User: The target is a plasmid-encoded fimbrial regulatory protein: MMLNRKDADYYLGKEIMLARIRRGALIPAKVNEEHFWLLIGISSIHSEKIIQALRDYLVFGVSRKDVCERYEVNNGYFSTSLNRLSRISQAAAQMVVYYS

The starting binder is an antibody Fv: VH: EVQLVQSGAEVKKPGSSVKVSCKASGGLFILYAISWVRQAPGQGLEWMGAIMLLIRYTNYAQKFQGRVTITADESTSTAYMELSSLRSEDTAVYYCARDALGRYGLAYWGQGTLVTVSS VL: NFMLTQPHSVSESPGKTVTISCTRSSGSIRGFRVQWYQQRPGSAPTTVIYENNKRPSGVPDRFSGSIDSSSNSASLTISGLKTEDEADYYCQSSGTTLFYYIFGGGTKLTVL

Computed backbone of the complex, before any changes:
Amino acid sequence: MMLNRKDADYYLGKEIMLARIRRGALIPAKVNEEHFWLLIGISSIHSEKIIQALRDYLVFGVSRKDVCERYEVNNGYFSTSLNRLSRISQAAAQMVVYYS
Amino acid sequence: EVQLVQSGAEVKKPGSSVKVSCKASGGLFILYAISWVRQAPGQGLEWMGAIMLLIRYTNYAQKFQGRVTITADESTSTAYMELSSLRSEDTAVYYCARDALGRYGLAYWGQGTLVTVSS
Amino acid sequence: NFMLTQPHSVSESPGKTVTISCTRSSGSIRGFRVQWYQQRPGSAPTTVIYENNKRPSGVPDRFSGSIDSSSNSASLTISGLKTEDEADYYCQSSGTTLFYYIFGGGTKLTVL
Repeated sequence: MMLNRKDADYYLGKEIMLARIRRGALIPAKVNEEHFWLLIGISSIHSEKIIQALRDYLVFGVSRKDVCERYEVNNGYFSTSLNRLSRISQAAAQMVVYYS
Repeated sequence: EVQLVQSGAEVKKPGSSVKVSCKASGGLFILYAISWVRQAPGQGLEWMGAIMLLIRYTNYAQKFQGRVTITADESTSTAYMELSSLRSEDTAVYYCARDALGRYGLAYWGQGTLVTVSS
Repeated sequence: NFMLTQPHSVSESPGKTVTISCTRSSGSIRGFRVQWYQQRPGSAPTTVIYENNKRPSGVPDRFSGSIDSSSNSASLTISGLKTEDEADYYCQSSGTTLFYYIFGGGTKLTVL
């Protein structure tokens, strides 16, 4: 596709996002809900409030501000928990070869 | 295709217990939450509790805390609800329902199990 | 804890439009997604609206859902009313407790 730069930028942006997802990146609003629960299941995250905040953010695309307010979760605790889940997702993405 | 098939109707005496089964087919059983909902004759729907094996989670409505036990067996893809110390007001149809994890809410329902409590 | 309040009954003629309300007693209606279930006599409930305003596959587009933050309520609207729409309708929502659901008291829809 070499029609114009806007079209090329669009397709490159999609490829970069897909590459990040294949490496285990968790994109807000883009995480499949069954995938989310599998990640939680292998995590040590146990707080019901943080789990619900993470689900609304990652699966349903509710803003970070709104999920922290809705579930009364400290913003720093949310960030720490999101980072933990992201690292688990990245490790899980590397494990795919051992199950295929 | 997800299907939930419940055990048959039961007649119980006051003070006894009942255990209703809910066998799931289709999909990955451990991943989904199974809720139990009852409906007394002529009355509305009342959520009783839920279980999700993957995260080892159970929760019960406060009204039933101490009388209800919800369990599941992954090897048979079957959830169970046991209600103890039965009273006449526990006469109801008991449903199991699979939570579609926020998409359709309780998207798949069993056929219901009538439990009649009479002396 | 919160309650969801529905009218006990509504009725309307075939071809007309009916709206069933669902008012949340505490916490914001916008904060938690609302589902609507239809239950015909002798049958298990089925979902007609999820996530406030979305329809499952196979549900006619004459079923619609909405929320209104100012009245802290949700509404189920059925247009082009048909006799097979005669059923009980329940709203359902949640709070901050995981997998903890509250149903409204239910509304009997009569199609005259």

Where do they meet?

Expert: At a mostly helical site that mixes hydrophobic Trp37, Leu38, Phe60 and Tyr71 with polar Glu33, Glu34, Glu48, Gln52, Arg55, Asp56 and Arg70. All structures and outcomes here are computed predictions, not measurements. Numbering is sequential along each chain. Binder residues are marked VH or VL, and unmarked residues are the target's.

User: VH Ile55 rests against Trp37, and VH Tyr57 hydrogen-bonds to Glu48. Quick check on VH I55L/Y57N: gain, loss, or wash?

Expert: A predicted loss, so the starting design remains the baseline, the best so far on which each new design is built. The variant cannot be placed reliably. Asparagine may be too short to reach Glu48, though either substitution could be responsible.

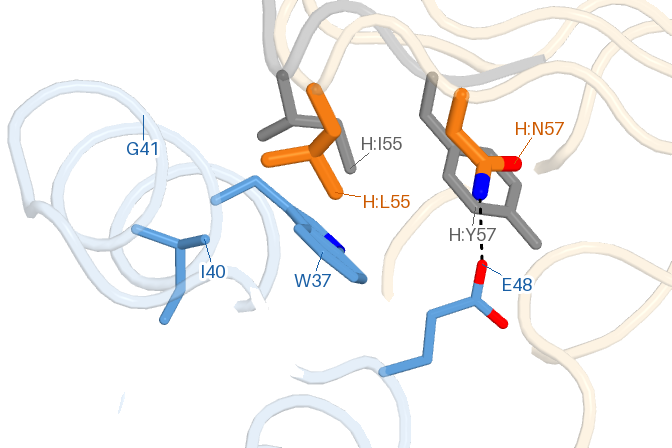
VH I55L/Y57N near Trp37 and Glu48, with old side chains gray, new ones orange and target residues blue. The close-ups each come from a single predicted structure, whose polar contacts are dashed; the text counts only contacts that most of the models share.

User: VH Tyr32 has no steady contact, VH Ile55 touches Trp37, and VL Glu51 lies against Phe60. Does VH Y32S/I55E with VL E51L bind less well than the baseline?

Expert: Yes, far less well in the prediction, and it is dropped. Its binding position is uncertain. Putting a charge against Trp37's hydrophobic ring is one plausible cost among the three changes.

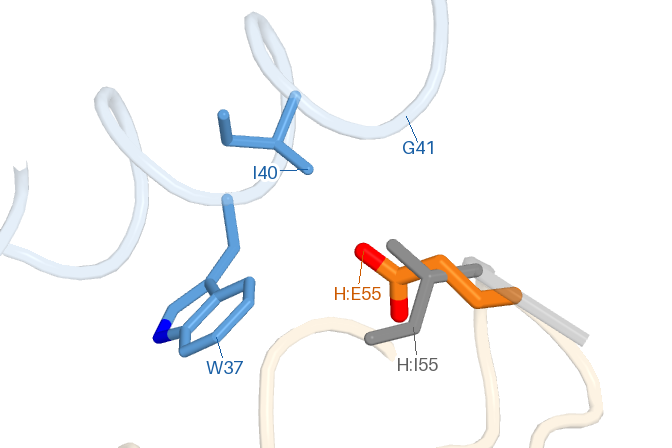
VH I55E laid onto the baseline pose, near Trp37, Ile40 and Gly41.

User: VL Gly95 only grazes Gln52. Does VL G95L, with VH I55T beside Trp37, raise, lower, or preserve binding?

Expert: It lowers predicted binding sharply, so the baseline stands. No dependable pose emerges. Threonine offers less hydrophobic surface than isoleucine, and leucine may distort a loop that relies on glycine's flexibility.

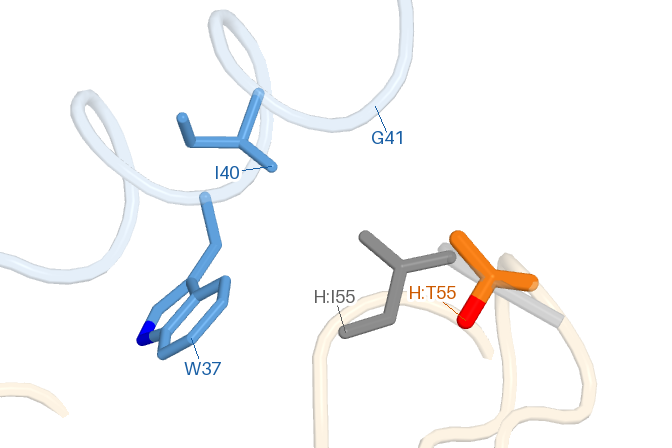
VH I55T laid onto the baseline pose, near Trp37, Ile40 and Gly41.

User: VH Leu101 contacts Glu33 and Trp37, while VH Tyr32 has no regular partner. Is VH Y32D/L101I a weaker or stronger binder?

Expert: Weaker, the prediction suggests, and it is set aside. VH Ile101 keeps both contacts and adds Glu34, and VH Asp32 makes no steady one, so contacts don't explain the loss. Aspartate may be unwelcome near this acidic patch.

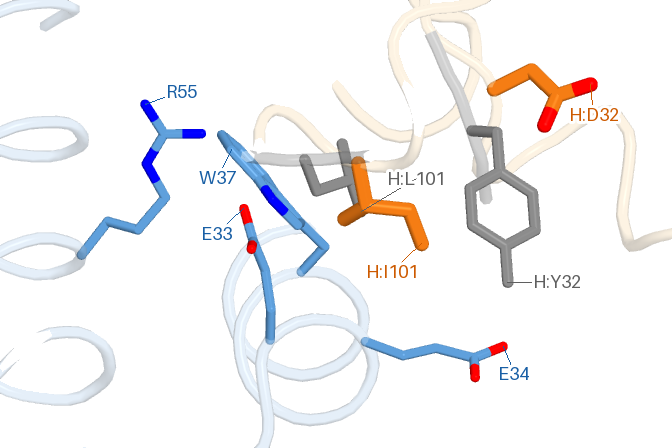
VH Y32D/L101I with Glu33, Glu34 and Trp37.

User: VH Leu54 sits against Trp37, Leu38 and Gly41, and the VL Gly31 backbone hydrogen-bonds to Arg70. Does VH L54N with VL G31A reduce affinity?

Expert: No, it raises predicted affinity and becomes the baseline. VH Asn54 trades packing for a hydrogen bond to Trp37's backbone, while VL Ala31 keeps the Arg70 bond. VH Leu31 now reaches Trp37, though VH Tyr57 loses its Glu48 bond. The amide may anchor one loop while alanine stiffens the other.

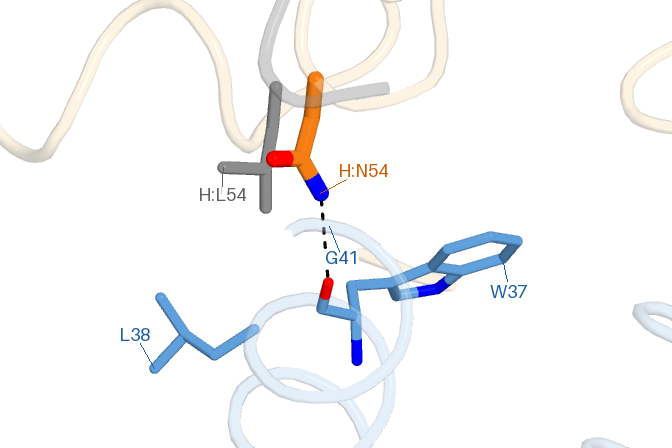
VH L54N beside Trp37, Leu38 and Gly41.

User: VH Ile55 and VL Leu98 both touch Trp37, and the leucine also meets Glu48 and Gln52. What's the likely effect of VH I55W with VL L98Y?

Expert: A large predicted loss, so neither is kept. The antibody has no clear placement, perhaps because two bulky rings overcrowd the space around Trp37.

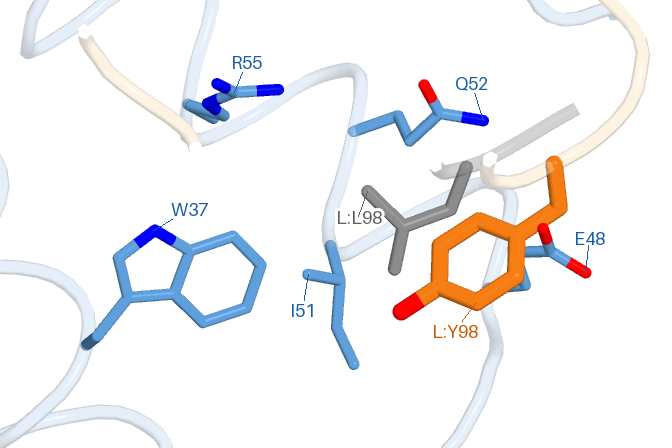
VL L98Y laid onto the baseline pose, near Trp37, Glu48 and Gln52.

User: VH Leu31 covers Glu34, Trp37 and Leu38, VL Ala31 bonds to Arg70, and VL Leu98 adjoins Trp37. VH L31W with VL A31Q/L98N: gain, loss, or wash?

Expert: A large computed loss, leaving the baseline unchanged. The pose is too uncertain to read. Replacing one leucine with something bulky and another with something polar may spoil the hydrophobic fit around Trp37.

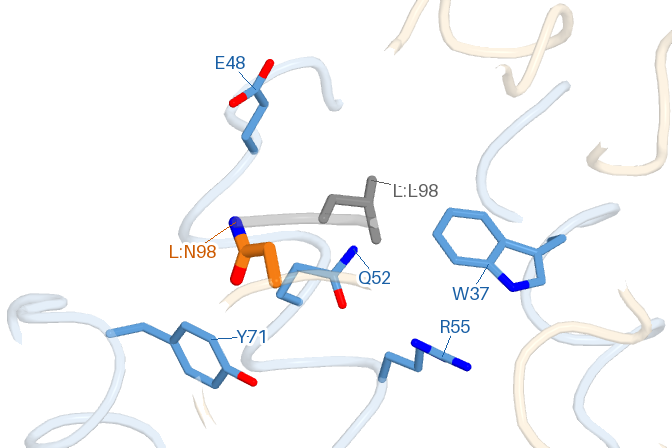
VL L98N with Trp37, Glu48 and Gln52.

User: VH Leu101 touches Glu33, Glu34 and Trp37. VL Thr96 leans on Tyr71 and bonds to Gln52 through its backbone. Does VH L101S with VL T96L bind less well?

Expert: No, it is predicted to bind better, and both carry forward. VH Ser101 has no steady contact, while VL Leu96 keeps both of threonine's. Leucine may cover Tyr71's ring better, and serine may suit the acidic surroundings, but their effects cannot be separated.

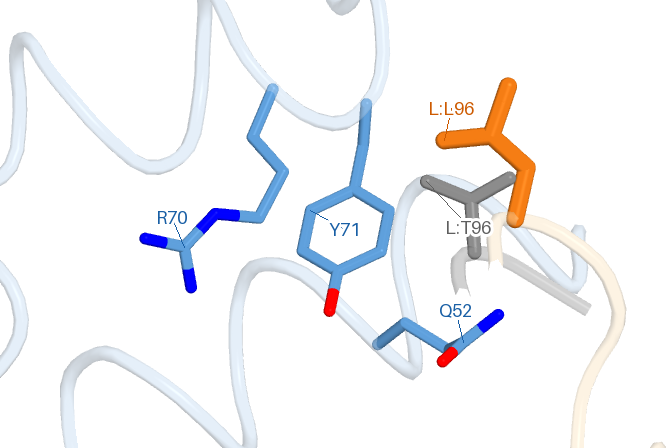
VL T96L beside Gln52, Arg70 and Tyr71.

User: VL Gly95 brushes Gln52, and VL Leu96 engages Gln52 and Tyr71. Indicate whether VL G95L/L96I raises, lowers, or preserves binding.

Expert: It greatly lowers modelled binding and is discarded. VL Ile96 retains both contacts, and VL Leu95 makes no steady one. Glu34 gains a salt bridge to VH Arg98 but loses the hydrogen bond and packing that VH Tyr32 provides in this baseline. Both designs containing VL G95L fare much worse, suggesting that the loop needs glycine, though neither isolates it.

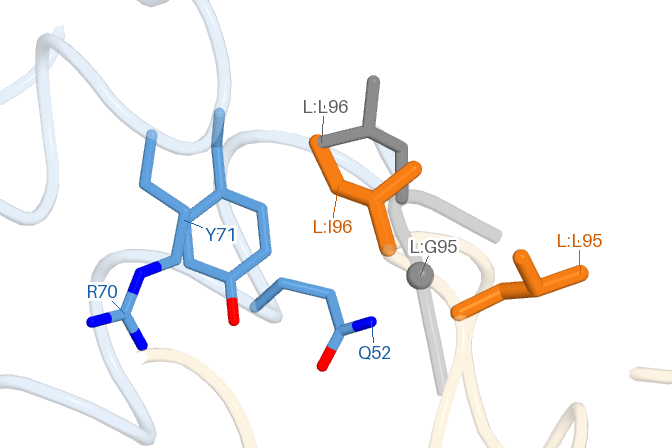
VL G95L/L96I near Gln52, Arg70 and Tyr71.

User: VH Tyr32 bonds to Glu34, VH Met52 presses on Trp37, and VL Arg30 skims Arg70. Is VH Y32H/M52L with VL R30D a weaker or stronger partner?

Expert: Weaker, by prediction, so the baseline holds. All three replacements keep their contacts, and VH Tyr57 regains its Glu48 bond. However, VH Leu31 slips off Glu34 and VL Leu98 stops packing against Glu48. Branched leucine may sit on Trp37 differently from flexible methionine, shifting its neighbours.

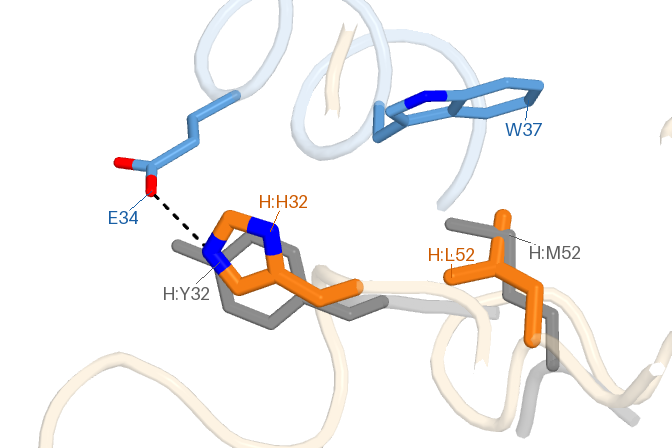
VH Y32H/M52L with Glu34 and Trp37.

User: VH Asn54 bonds to Trp37's backbone, and VL Ala31 now both bonds to and rests on Arg70. Does reverting them, VH N54L with VL A31G, reduce affinity?

Expert: Yes, it reduces expected affinity, so asparagine and alanine stay. VH Leu54 touches Trp37 and Gly41 without the hydrogen bond, VL Gly31 loses the Arg70 packing, and VH Tyr32 leaves Glu34. New bonds elsewhere to Glu48 and Gln52 apparently don't compensate. This supports the pair again without showing which matters more.

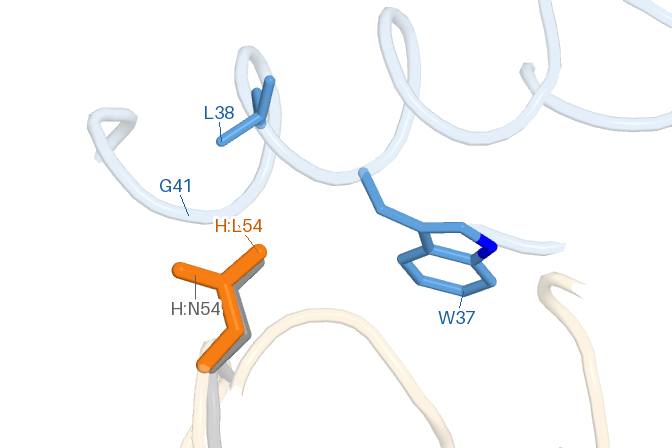
VH N54L beside Trp37, Leu38 and Gly41.

User: Neither VH Asp99 nor VH Tyr104 steadily touches the target. What's the likely effect of VH D99G/Y104G?

Expert: A predicted gain in binding, giving a new baseline. VH Gly104 just brushes Phe60, and VL Arg33 comes near the like-charged Arg55, so contacts don't account for it. The glycines may let CDR-H3 settle more easily.

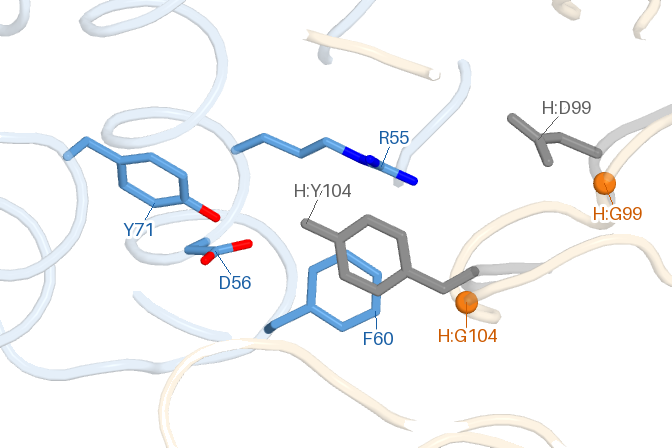
VH D99G/Y104G with Arg55, Asp56 and Phe60.

User: The VH Gly102 backbone bonds to Glu33, and VL Leu96 still meets Gln52 and Tyr71. Quick check on VH G102V with VL L96A: gain, loss, or wash?

Expert: A large predicted loss, and both are dropped. VH Val102 loses the Glu33 bond, possibly because valine cannot adopt glycine's backbone shape. VL Ala96 keeps its contacts but offers Tyr71 less surface.

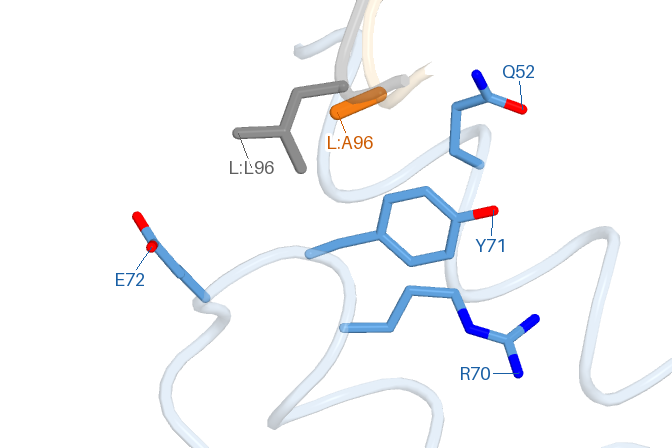
VL L96A near Gln52, Arg70 and Tyr71.

User: VH Leu28 hardly reaches Glu34, and VL Asn52 and VL Ser94 lack steady contacts. Does VH L28N with VL N52Y/S94E bind less well?

Expert: No, it is computed to bind better and becomes the baseline. None of the new residues steadily touches the target, so the effect may be indirect. VH Tyr57 recovers its Glu48 bond, while VH Ile55 leaves Ile40 and VL Phe32 leaves Tyr71.

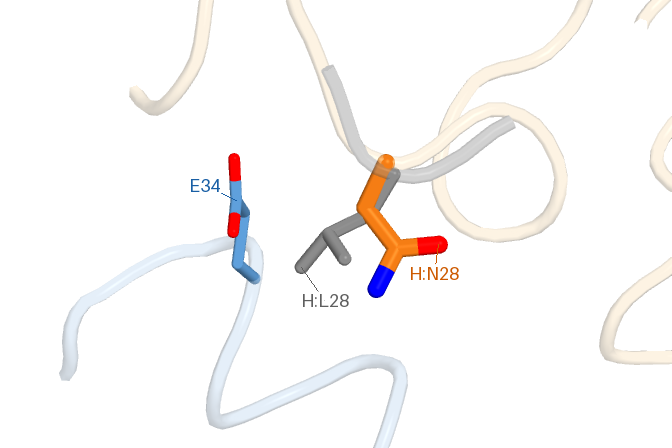
VH L28N near Glu34.

User: VH Met52 and VL Phe99 both lie against Trp37. Does VH M52V with VL F99I raise, lower, or preserve binding?

Expert: It lowers predicted binding steeply and is not kept. VH Val52 still meets Trp37, but VL Ile99 only grazes it, and the hydrogen bonds from VH Gly102 to Glu33 and VH Tyr32 to Glu34 disappear. The smaller side chains probably loosen the enclosure around the tryptophan.

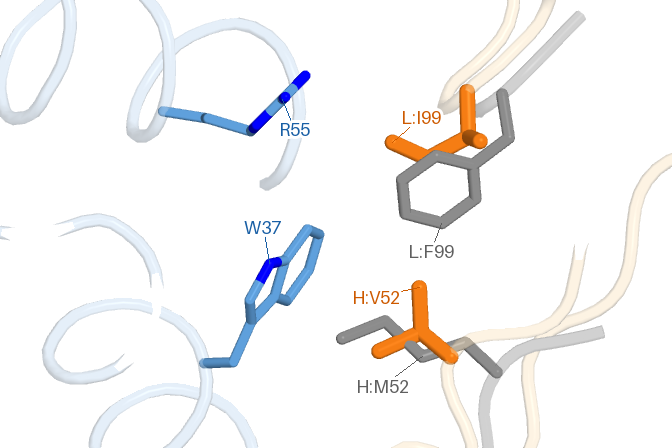
VH M52V and VL F99I with Trp37 and Arg55.

User: Which design is best overall?

Expert: The one carrying VH L28N/L54N/D99G/L101S/Y104G and VL G31A/N52Y/S94E/T96L. It is predicted to bind far better than the start, with a confidently modelled interface.

Its sequence is: VH: EVQLVQSGAEVKKPGSSVKVSCKASGGNFILYAISWVRQAPGQGLEWMGAIMLNIRYTNYAQKFQGRVTITADESTSTAYMELSSLRSEDTAVYYCARGASGRGGLAYWGQGTLVTVSS VL: NFMLTQPHSVSESPGKTVTISCTRSSGSIRAFRVQWYQQRPGSAPTTVIYEYNKRPSGVPDRFSGSIDSSSNSASLTISGLKTEDEADYYCQSEGLTLFYYIFGGGTKLTVL

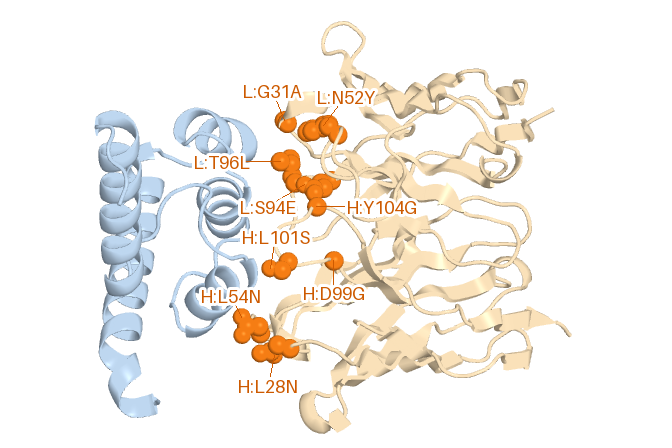
The final complex, with the target pale blue, the binder pale orange and side chains that differ from the start as orange spheres.

User: What does this target want from a binder?

Expert: The predictions favor surrounding Trp37 with fitted hydrophobic side chains: VH Leu31, VH Met52, VH Ile55, VL Leu98 and aromatic VL Phe99. Around these, they favor hydrogen bonds from VH Asn54 to Trp37's backbone, VH Tyr32 to Glu34 and VH Tyr57 to Glu48, along with VL Leu96 on Tyr71 and small VL Ala31 on Arg70. VL Arg33 supplies a salt bridge to Asp56.

They also favor small residues at VH positions 99, 101, 102 and 104, and glycine at VL position 95. They disfavor enlarging, shrinking or adding polarity to the five hydrophobic residues around Trp37. Since every design changes several residues, each single-position preference remains an inference.